# Designing a minibinder for a *Terribacillus* replication-relaxation protein

Our target is a replication-relaxation family protein from *Terribacillus saccharophilus*.

Target sequence: MNVQSERFRKRTEEILLRLARFEYATRPMMQDALNLGGERNANRILGRLESDNLIRSFRREKKVYTLTKKGAGMIGIDDLKHSREPYVHHILLRGQAWLDLGRPASWQVEQPIKFARYRIVPDAMYTDNIRHHFVEIDRTQRMTVNREKLKAYALLQHLHRQGSKEPPAVHYVTISETRAKKLRKMAEEEKALILISVAD

Starting binder sequence: MSIKERLIKALLKAAEKFGVKPPEIDDKELYDEVINGMVEVIEEGDLPSIEISLDNVLNIPPEQKEKILEDVIRNV

Here is the predicted structure of the unmutated complex.
């Protein structure tokens, strides 16, 4: 196998592996995750993989890519599972949060957490050398759901401060300034410290 | 000895063994709530929840977390 064919195969595997982790991704997300050059080059590469039936695309306001069974098989995934259609935008925002937060290695998605009287399922979580991080994707859920999670996070932050430990960081990604304003007010009321970003 | 009593003993023993100070939770009812929740997640084998709960009750340096977690679970 020549050097060019081996480089192409290695890049293909990298793209497929990253897309397996994202579940769903846009071209900019793949571009940012893998440094696929400019928009034109990234579109060419992804288009080639789609024509080879290693990935497929569909539209949710943007072109969204995901693995096919063939693409998953190429990287050793025998039981490819996708979240149901209503969650595509949620998963896209979660994947973008991973990029925005510096691609943490310990990233866990949908991991149920129980502590004290609370039982929550953060959309994602990770740890670094300093603290726990929790990530919440807010699109269309009722604000009462957000309030219950904020109560849990406020307690966790309080407990960590009592132990002279760095309190967990709570990252909210929301879809509008209107929702961001409501989340800020609610966090203040519940005494939870949050970091909010508004997704495009 | 109850599982709760064994957990409290294991936490105190780990604090001494590894040179870490448990957090001082001023609210006794909150402390009991935290310990009871920890008993629950230990009985379920819920490792992510045990890790989070351990940070609530011990001031653990990150580099020692895995060793202390294993020690506490083993001694409960």
């Amino acid at each position: 196998m020549n050097v060019q064919s081996e480089r192409f195969r290695k890049r293909t595997e990298e793209i497929l592996l990253r897309l397996a982790r994202f579940e769903y991704a846009t071209r900019p997300m793949m571009q940012d995750a893998l440094n696929l050059g400019g928009e034109r080059n990234a579109n060419r590469i992804l288009g080639r993989l789609e024509s080879d039936n290693l990935i497929r695309s569909f539209r949710r306001e943007k072109k969204v890519y995901t693995l096919t069974k063939k693409g998953a098989g190429m990287i050793g995934i025998d039981d490819l599972k996708h979240s149901r259609e209503p969650y595509v935008h949620h998963i896209l925002l979660r994947g973008q949060a991973w990029l925005d937060l510096g691609r943490p290695a310990s990233w866990q998605v949908e991991q149920p957490i129980k502590f004290a009287r609370y039982r929550i399922v953060p959309d994602a979580m990770y740890t670094d050398n300093i603290r726990h991080h929790f990530v919440e994707i807010d699109r269309t859920q009722r604000m009462t759901v957000n309030r219950e999670k904020l109560k849990a996070y406020a307690l966790l932050q309080h407990l960590h401060r009592q132990g002279s430990k760095e309190p967990p960081a709570v990252h909210y990604v929301t879809i509008s300034e209107t929702r961001a304003k409501k989340l800020r007010k609610m966090a203040e009321e519940e005494k939870a410290l949050i970091l909010i970003s508004v997704a495009d | 000895m109850s599982i709760k009593e064994r957990l409290i003993k294991a936490l105190l023993k780990a604090a001494e063994k590894f040179g870490v100070k448990p957090p001082e939770i001023d609210d006794k009812e909150l402390y009991d709530e935290v310990i009871n929740g920890m008993v629950e997640v230990i009985e379920e084998g819920d490792l992510p929840s045990i890790e989070i709960s351990l940070d609530n009750v011990l001031n653990i340096p990150p580099e020692q977390k895995e060793k202390i977690l294993e020690d506490v679970i083993r001694n409960v």

All the structures and outcomes we discuss come from a model's predictions, and none has been measured in the laboratory.

## Around the target's Leu159 and its neighbors

We begin with Pro23Val, in a loop of the binder, and this mutation is predicted to be beneficial. The proline rests against the target's Gly163, while the valine reaches Gln162 as well. A glycine leaves the surface of its helix exposed, and a small branched side chain may cover that spot well. Replacing proline also frees the backbone, and contacts shift elsewhere: the binder's Ile52 gains the target's Phe115 but loses Leu156, and its Leu30 and Val34 ease away from the target's Leu159. The benefit may therefore be partly indirect. This variant becomes the running best.

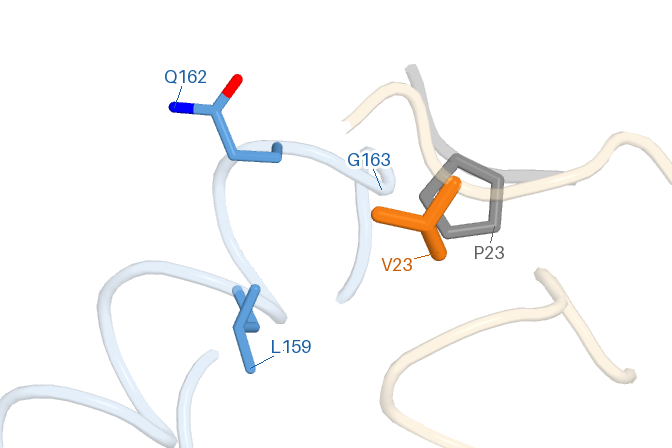
Pro23Val beside the target's Leu159, Gln162 and Gly163, with the old side chain in gray, the new one in orange and target residues in blue. Throughout, dashed lines are the polar contacts of just the one model drawn; the description keeps to bonds found in a majority of the models.

The next variant combines Glu33Asp and Val34Ala in the binder's second helix, with a neutral predicted result. Aspartate is shorter than glutamate, and it gives up the snug contact with the target's Arg117 while preserving their salt bridge. Valine only grazes the target's Ala116 and Leu159, and alanine does the same. Presumably the pair is tolerated because the charge survives and the valine has little to lose. The running best is unchanged.

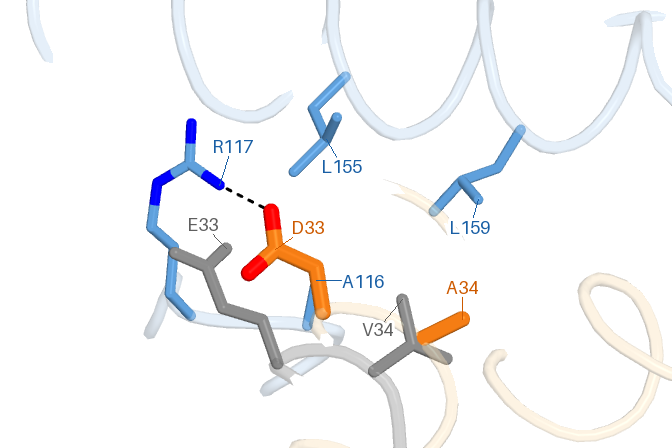
Glu33Asp and Val34Ala, with the target's Ala116, Arg117, Leu155 and Leu159.

Moving to the binder's third helix, we find that Asn56Leu is predicted to be beneficial. Asparagine here leans on the target's Leu159, whereas leucine also meets Phe115 and Leu156. Look at the chemistry of those neighbors: all are hydrophobic. An amide is a poor partner for such a patch, and leucine, at about the same size, can probably cover it without burying polar atoms. Leu56 joins Val23 in the running best.

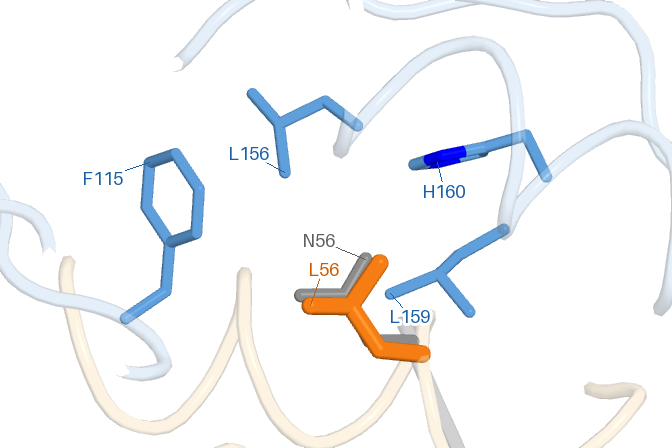
Asn56Leu among the target's Phe115, Leu156, Leu159 and His160.

Now take Leu56Glu together with Leu58Val, in the loop after that helix. The prediction is strongly deleterious. Glutamate still lies against the target's Leu156 and Leu159 and makes a hydrogen bond to His160, but it loses Phe115 and brings a charge into greasy surroundings. Meanwhile, the backbone hydrogen bond from binder position 58 to the target's Lys165 disappears. Either change could be costly, and we cannot divide the blame. Both leucines stay.

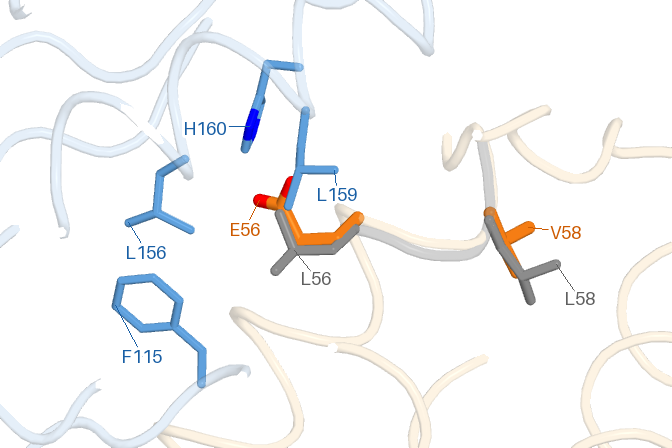
Leu56Glu and Leu58Val, with the target's Phe115, Leu156, Leu159 and His160.

## Along the target's strand from Gln111 to Arg117

Gly37Ser, in the second helix, comes paired with Asp46Asn in the following loop, and together they are predicted to be beneficial. Glycine hardly reaches the target's Ala116; serine nestles against Phe115 and Ala116 and hydrogen-bonds to the backbone of the latter. Aspartate only skims the target's Pro112 and Lys114, while asparagine forms hydrogen bonds with Gln111 and the backbone of Pro112. Its amide can donate a hydrogen bond to a carbonyl, which a charged aspartate cannot.

The binder's third helix settles differently too. Its Ile52 picks up the target's Ile113 and Phe134, and its Pro48 picks up Met125, although Ile52 and Leu56 both part from the target's Phe115. We cannot credit either mutation alone, and both go into the running best.

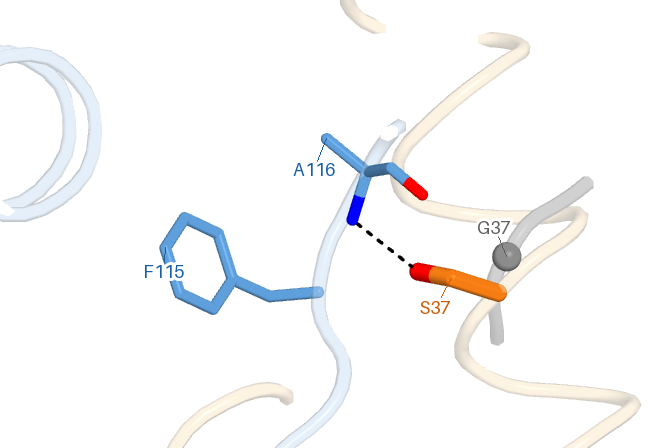
Gly37Ser against the target's Phe115 and Ala116.

One position back along the second helix, Asn36Asp is predicted to be neutral. Neither side chain makes a lasting contact with the target, so the added negative charge probably just sits in solvent. We keep the asparagine.

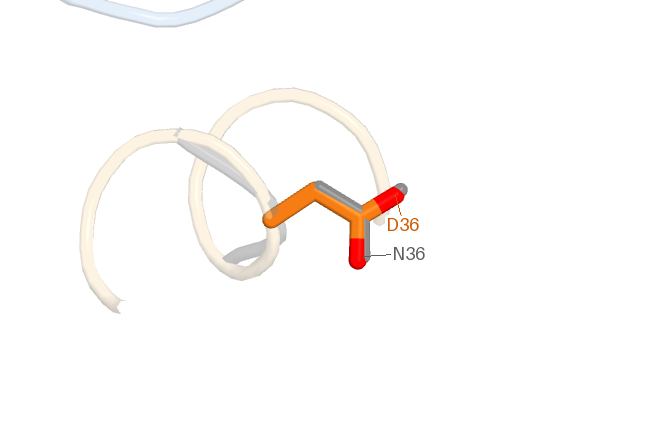
Asn36Asp, with no target residue near enough to be drawn.

For Val41Ser, also in that helix, the prediction is again neutral. Valine lies against the target's Lys114, and the smaller, polar serine only brushes it. Elsewhere, the binder's Asn59 gains a hydrogen bond to the backbone of the target's Ser164, while its Ile25 and Ile52 lose the target's Leu159 and Leu156, respectively. The valine's contact appears dispensable, but without a gain the running best stands.

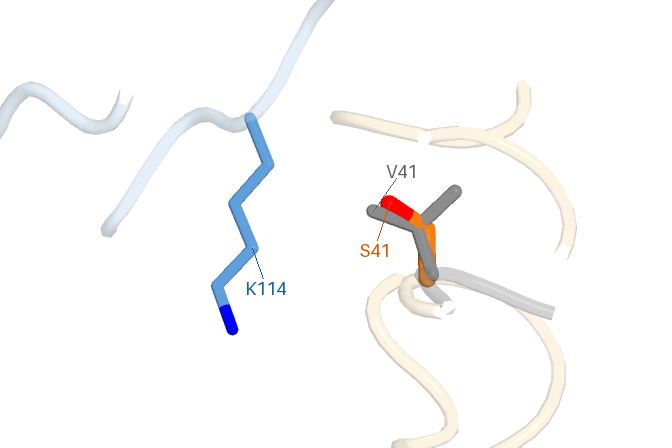
Val41Ser next to the target's Lys114.

## The loop by Gly163 and the hydrophobic center

Back in the binder loop where we started, Val23Ile comes out neutral in the prediction. Isoleucine keeps the contact with the target's Gly163 and lets go of Gln162. Both side chains are branched and nonpolar, and the extra carbon seems to buy nothing. Since isoleucine does about as well without Gln162, that contact is unlikely to be the whole reason valine outperforms proline. Val23 remains.

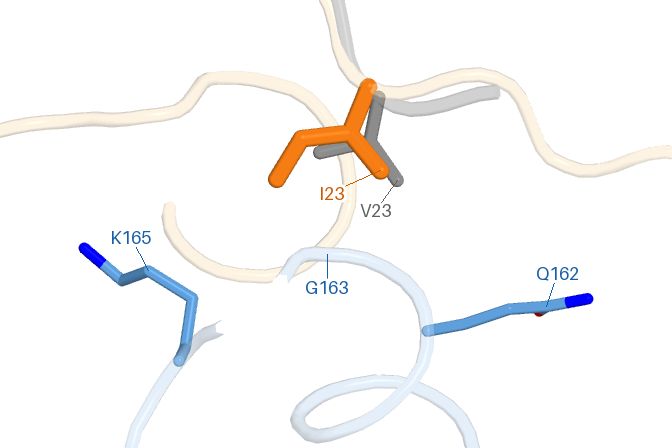
Val23Ile near the target's Gln162, Gly163 and Lys165.

Next come Val41Phe in the second helix and Ile52Arg in the third, a combination predicted to be severely deleterious. The model no longer places the binder with confidence, so we have only the old contacts to reason from. Val41 touches the target's Lys114, and Ile52 sits among its Ile113, His132, Phe134 and Leu156. A long, charged arginine in that largely hydrophobic pocket is the natural suspect, though a bulky ring at position 41 could also obstruct the fit. Neither mutation is carried forward.

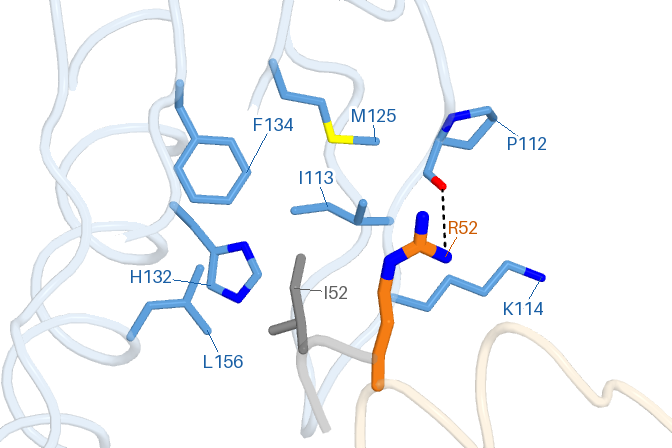
Ile52Arg, with the target's Pro112, Ile113, Lys114, Met125, His132, Phe134 and Leu156.

## The second helix, facing Lys114 and Arg117

With Glu40Tyr, we get a neutral prediction. The glutamate forms a salt bridge with the target's Lys114, and tyrosine instead lays its side chain against that lysine. The binder's Glu44 loses its own salt bridge to Lys114 as well, while its Asn59 gains hydrogen bonds to the target's Ser164. Either the new contacts compensate, or these salt bridges are worth little, as is common where water competes for the charges. The running best keeps Glu40.

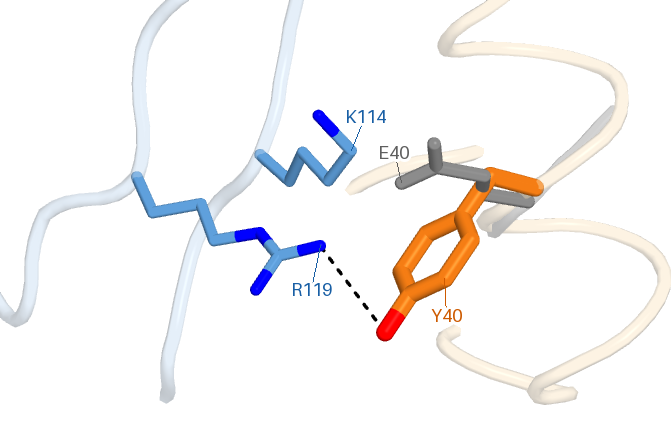
Glu40Tyr beside the target's Lys114 and Arg119.

Glu33Gly is predicted to be deleterious. Glutamate lies along the target's Ala116 and Arg117 and pairs with the arginine's charge; glycine retains only a faint touch on Ala116. Recall that the variant with aspartate here keeps the salt bridge and holds its ground. Together, these results suggest that an acid facing Arg117 is useful, although glycine may also weaken the helix itself. Glu33 stays in place.

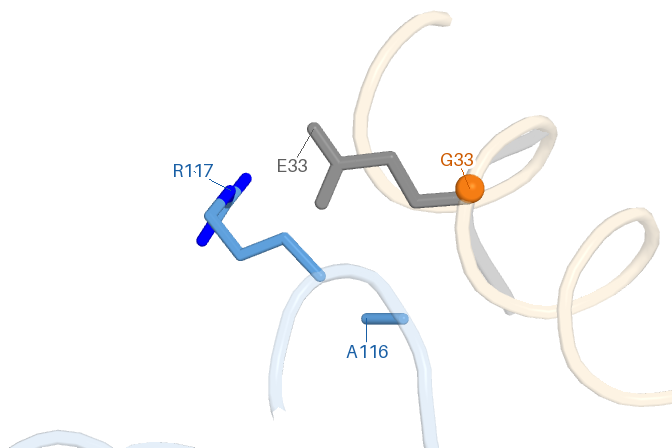
Glu33Gly opposite the target's Ala116 and Arg117.

A turn further along, the model predicts Ser37Asp to be strongly deleterious. Like serine, aspartate contacts the target's Phe115 and Ala116 and hydrogen-bonds to the Ala116 backbone, and it even adds a bond to the backbone of Arg117. The binder's Ile25 does slip off the target's Leu159, but that also happens in a neutral variant. So the contacts alone do not explain the drop. A plausible reason is that a larger, charged group pays heavily to shed its water in this close space. We keep the serine.

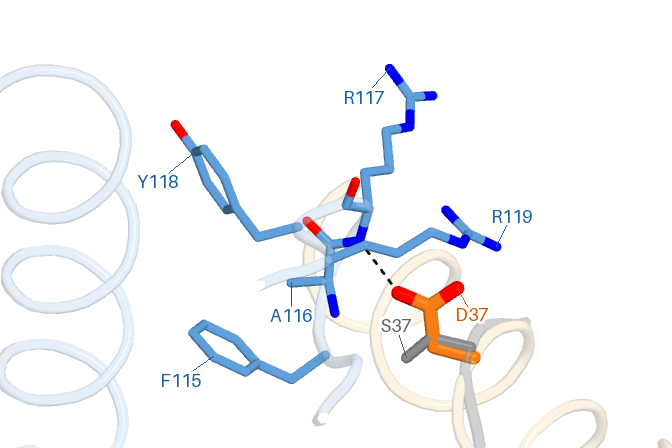
Ser37Asp, with the target's Phe115, Ala116, Arg117, Tyr118 and Arg119.

Near the end of this helix, Glu44Asp is neutral according to the prediction. Both acids form a salt bridge with the target's Lys114, whose flexible side chain can presumably accommodate the shorter partner. The running best does not change.

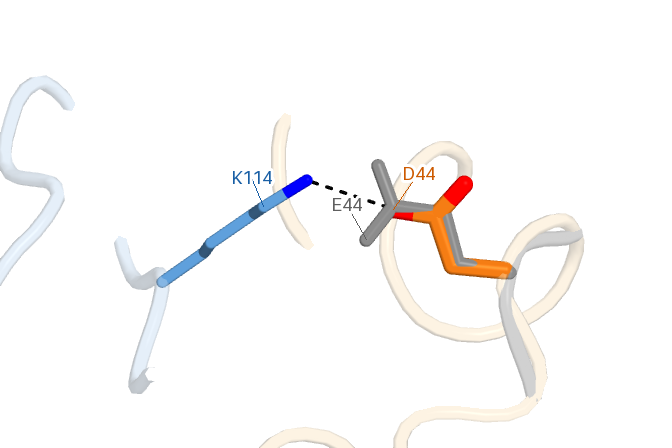
Glu44Asp and the target's Lys114.

## The third helix and its flanking residues

In the loop after the third helix, Leu58Ile is predicted to be deleterious. Either residue makes a backbone hydrogen bond to the target's Lys165, so the contacts offer no explanation. Isoleucine branches closer to the backbone than leucine does, which might disturb the loop or the binder's own packing. Valine has the same early branch, so it may share responsibility for the loss we saw with Leu56Glu and Leu58Val. Leu58 is retained.

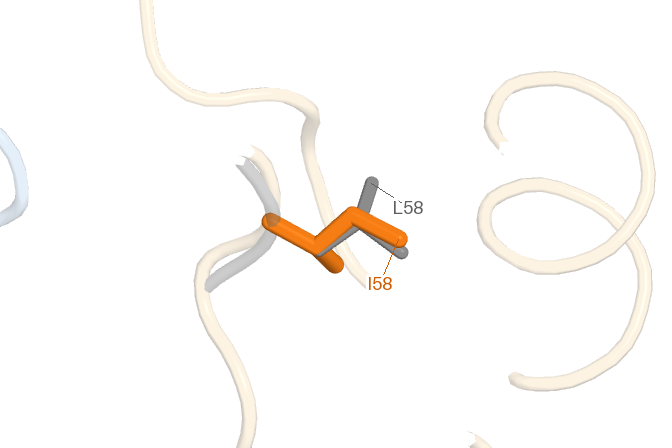
Leu58Ile, with no target residue within range to be shown.

Ser37Ala in the second helix and Pro48Gln in the third are jointly predicted to be neutral. Alanine still fits against the target's Phe115 and Ala116, though it cannot make serine's hydrogen bond. Glutamine keeps proline's contact with the target's Gln111 and trades Met125 for Gln108. This hints that being small and uncharged matters more at position 37 than having a hydroxyl. However, the glutamine, or new hydrogen bonds from the binder's Asn59 to the target's Ser164, could be masking a loss. We adopt neither mutation.

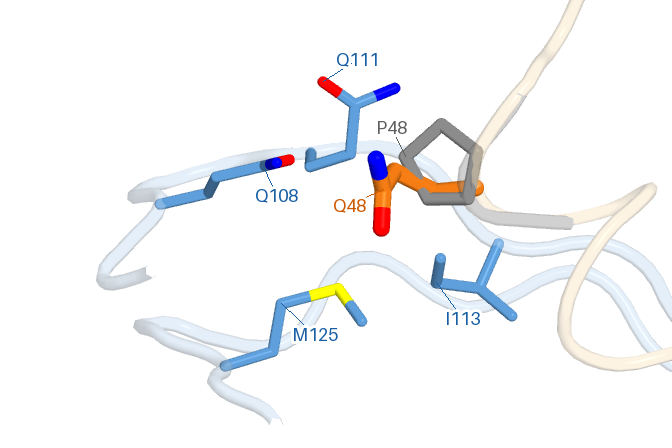
Pro48Gln, with the target's Gln108, Gln111, Ile113 and Met125.

What about Leu56Phe? Its predicted effect is deleterious. In the running best, leucine contacts the target's Leu156, Leu159 and His160, and phenylalanine meets the very same residues, while the binder's Ile25 loses touch with Leu159. The rigid ring may simply fit this space less well. Hydrophobicity alone seems insufficient here, and leucine remains the best of the residues tried.

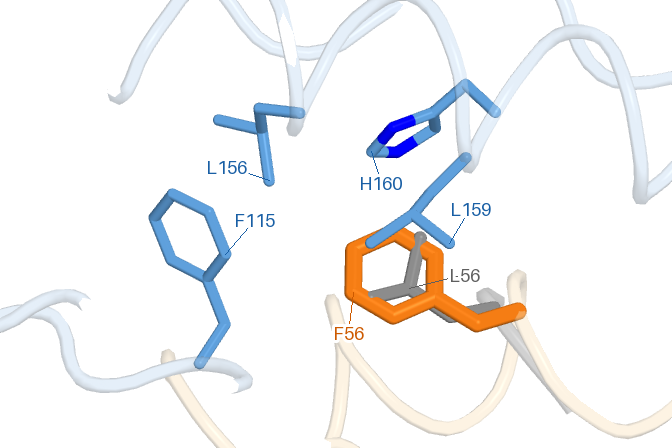
Leu56Phe among the target's Phe115, Leu156, Leu159 and His160.

Early in the third helix, Ser49Gln also receives a deleterious prediction. Serine hydrogen-bonds to the backbone of the target's Lys114. The longer glutamine bonds to the backbone of Pro112 instead, and presses against Pro112 and Ile113. Its neighbors on the binder lose their partners: Asn46 its bond to the target's Pro112, Pro48 its contact with Gln111, and Val41 its contact with Lys114. Glutamine appears to crowd a spot where serine lets the chains sit close, so Ser49 stays.

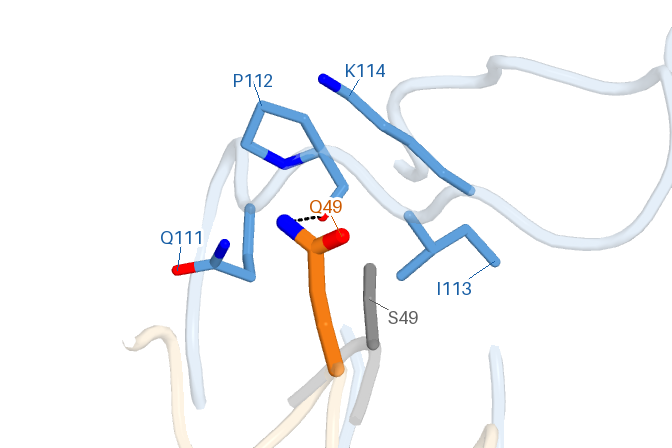
Ser49Gln along the target's Gln111, Pro112, Ile113 and Lys114.

Just before this region, in the second helix, Glu44Ala is predicted to be neutral. The salt bridge to the target's Lys114 disappears, and alanine makes no stable contact in its place. There are gains elsewhere, including the binder's Ser37 touching that lysine and its Val34 touching the target's Leu159. As with Glu40Tyr, charge pairing with Lys114 looks optional. The running best is left as it is.

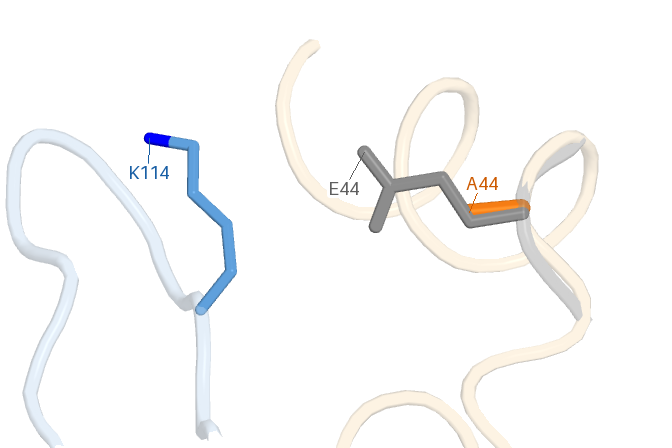
Glu44Ala near the target's Lys114.

## What this target asks of a binder

The best design overall carries Pro23Val, Gly37Ser, Asp46Asn and Asn56Leu. It is predicted to be a large improvement on the starting binder, and its interface is modelled with confidence.

Final binder sequence: MSIKERLIKALLKAAEKFGVKPVEIDDKELYDEVINSMVEVIEEGNLPSIEISLDLVLNIPPEQKEKILEDVIRNV

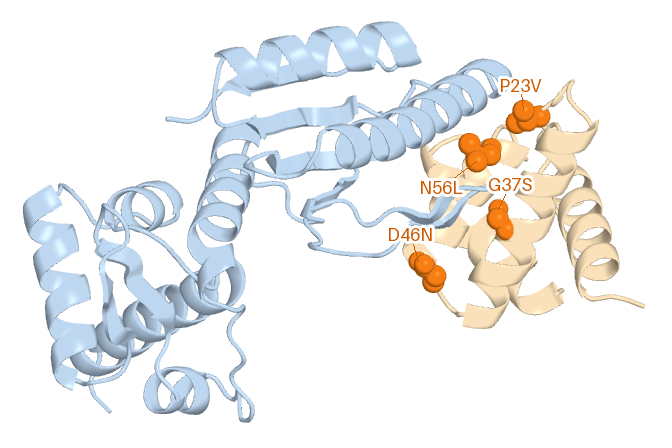
The whole final complex, with the target in pale blue, the binder in pale orange and the side chains that differ from the start as orange spheres.

First, the predictions favor medium-sized aliphatic side chains on the target's hydrophobic surface. The binder's Leu56 covers the target's Leu156 and Leu159, and its Ile52 occupies the pocket formed by Ile113, His132, Phe134 and Leu156. At the edge, valine or isoleucine at binder position 23 suits the target's Gly163.

Second, they favor compact, uncharged residues along the target's strand. The binder's Ser49 bonds to the backbone of Lys114, and its Ser37 to that of Ala116, although alanine may serve at 37. Its Asn46 reaches the target's Gln111 and Pro112, but its benefit is seen only in company with Ser37.

Third, they favor an acid at binder position 33, facing the target's Arg117, and leucine at 58, whose backbone bonds to the target's Lys165. There is more freedom at binder positions 40 and 44, despite their salt bridges, as well as at 36, and position 41 accepts serine.

As for what to avoid, the predictions disfavor aspartate at binder position 37, glutamine at 49, phenylalanine at 56, isoleucine at 58 and glycine at 33. Charges at 52 and 56 also look risky, though each is tested only alongside another mutation. Across this interface, the models appear to reward a side chain whose size and polarity match its surroundings more than one that simply makes extra contacts.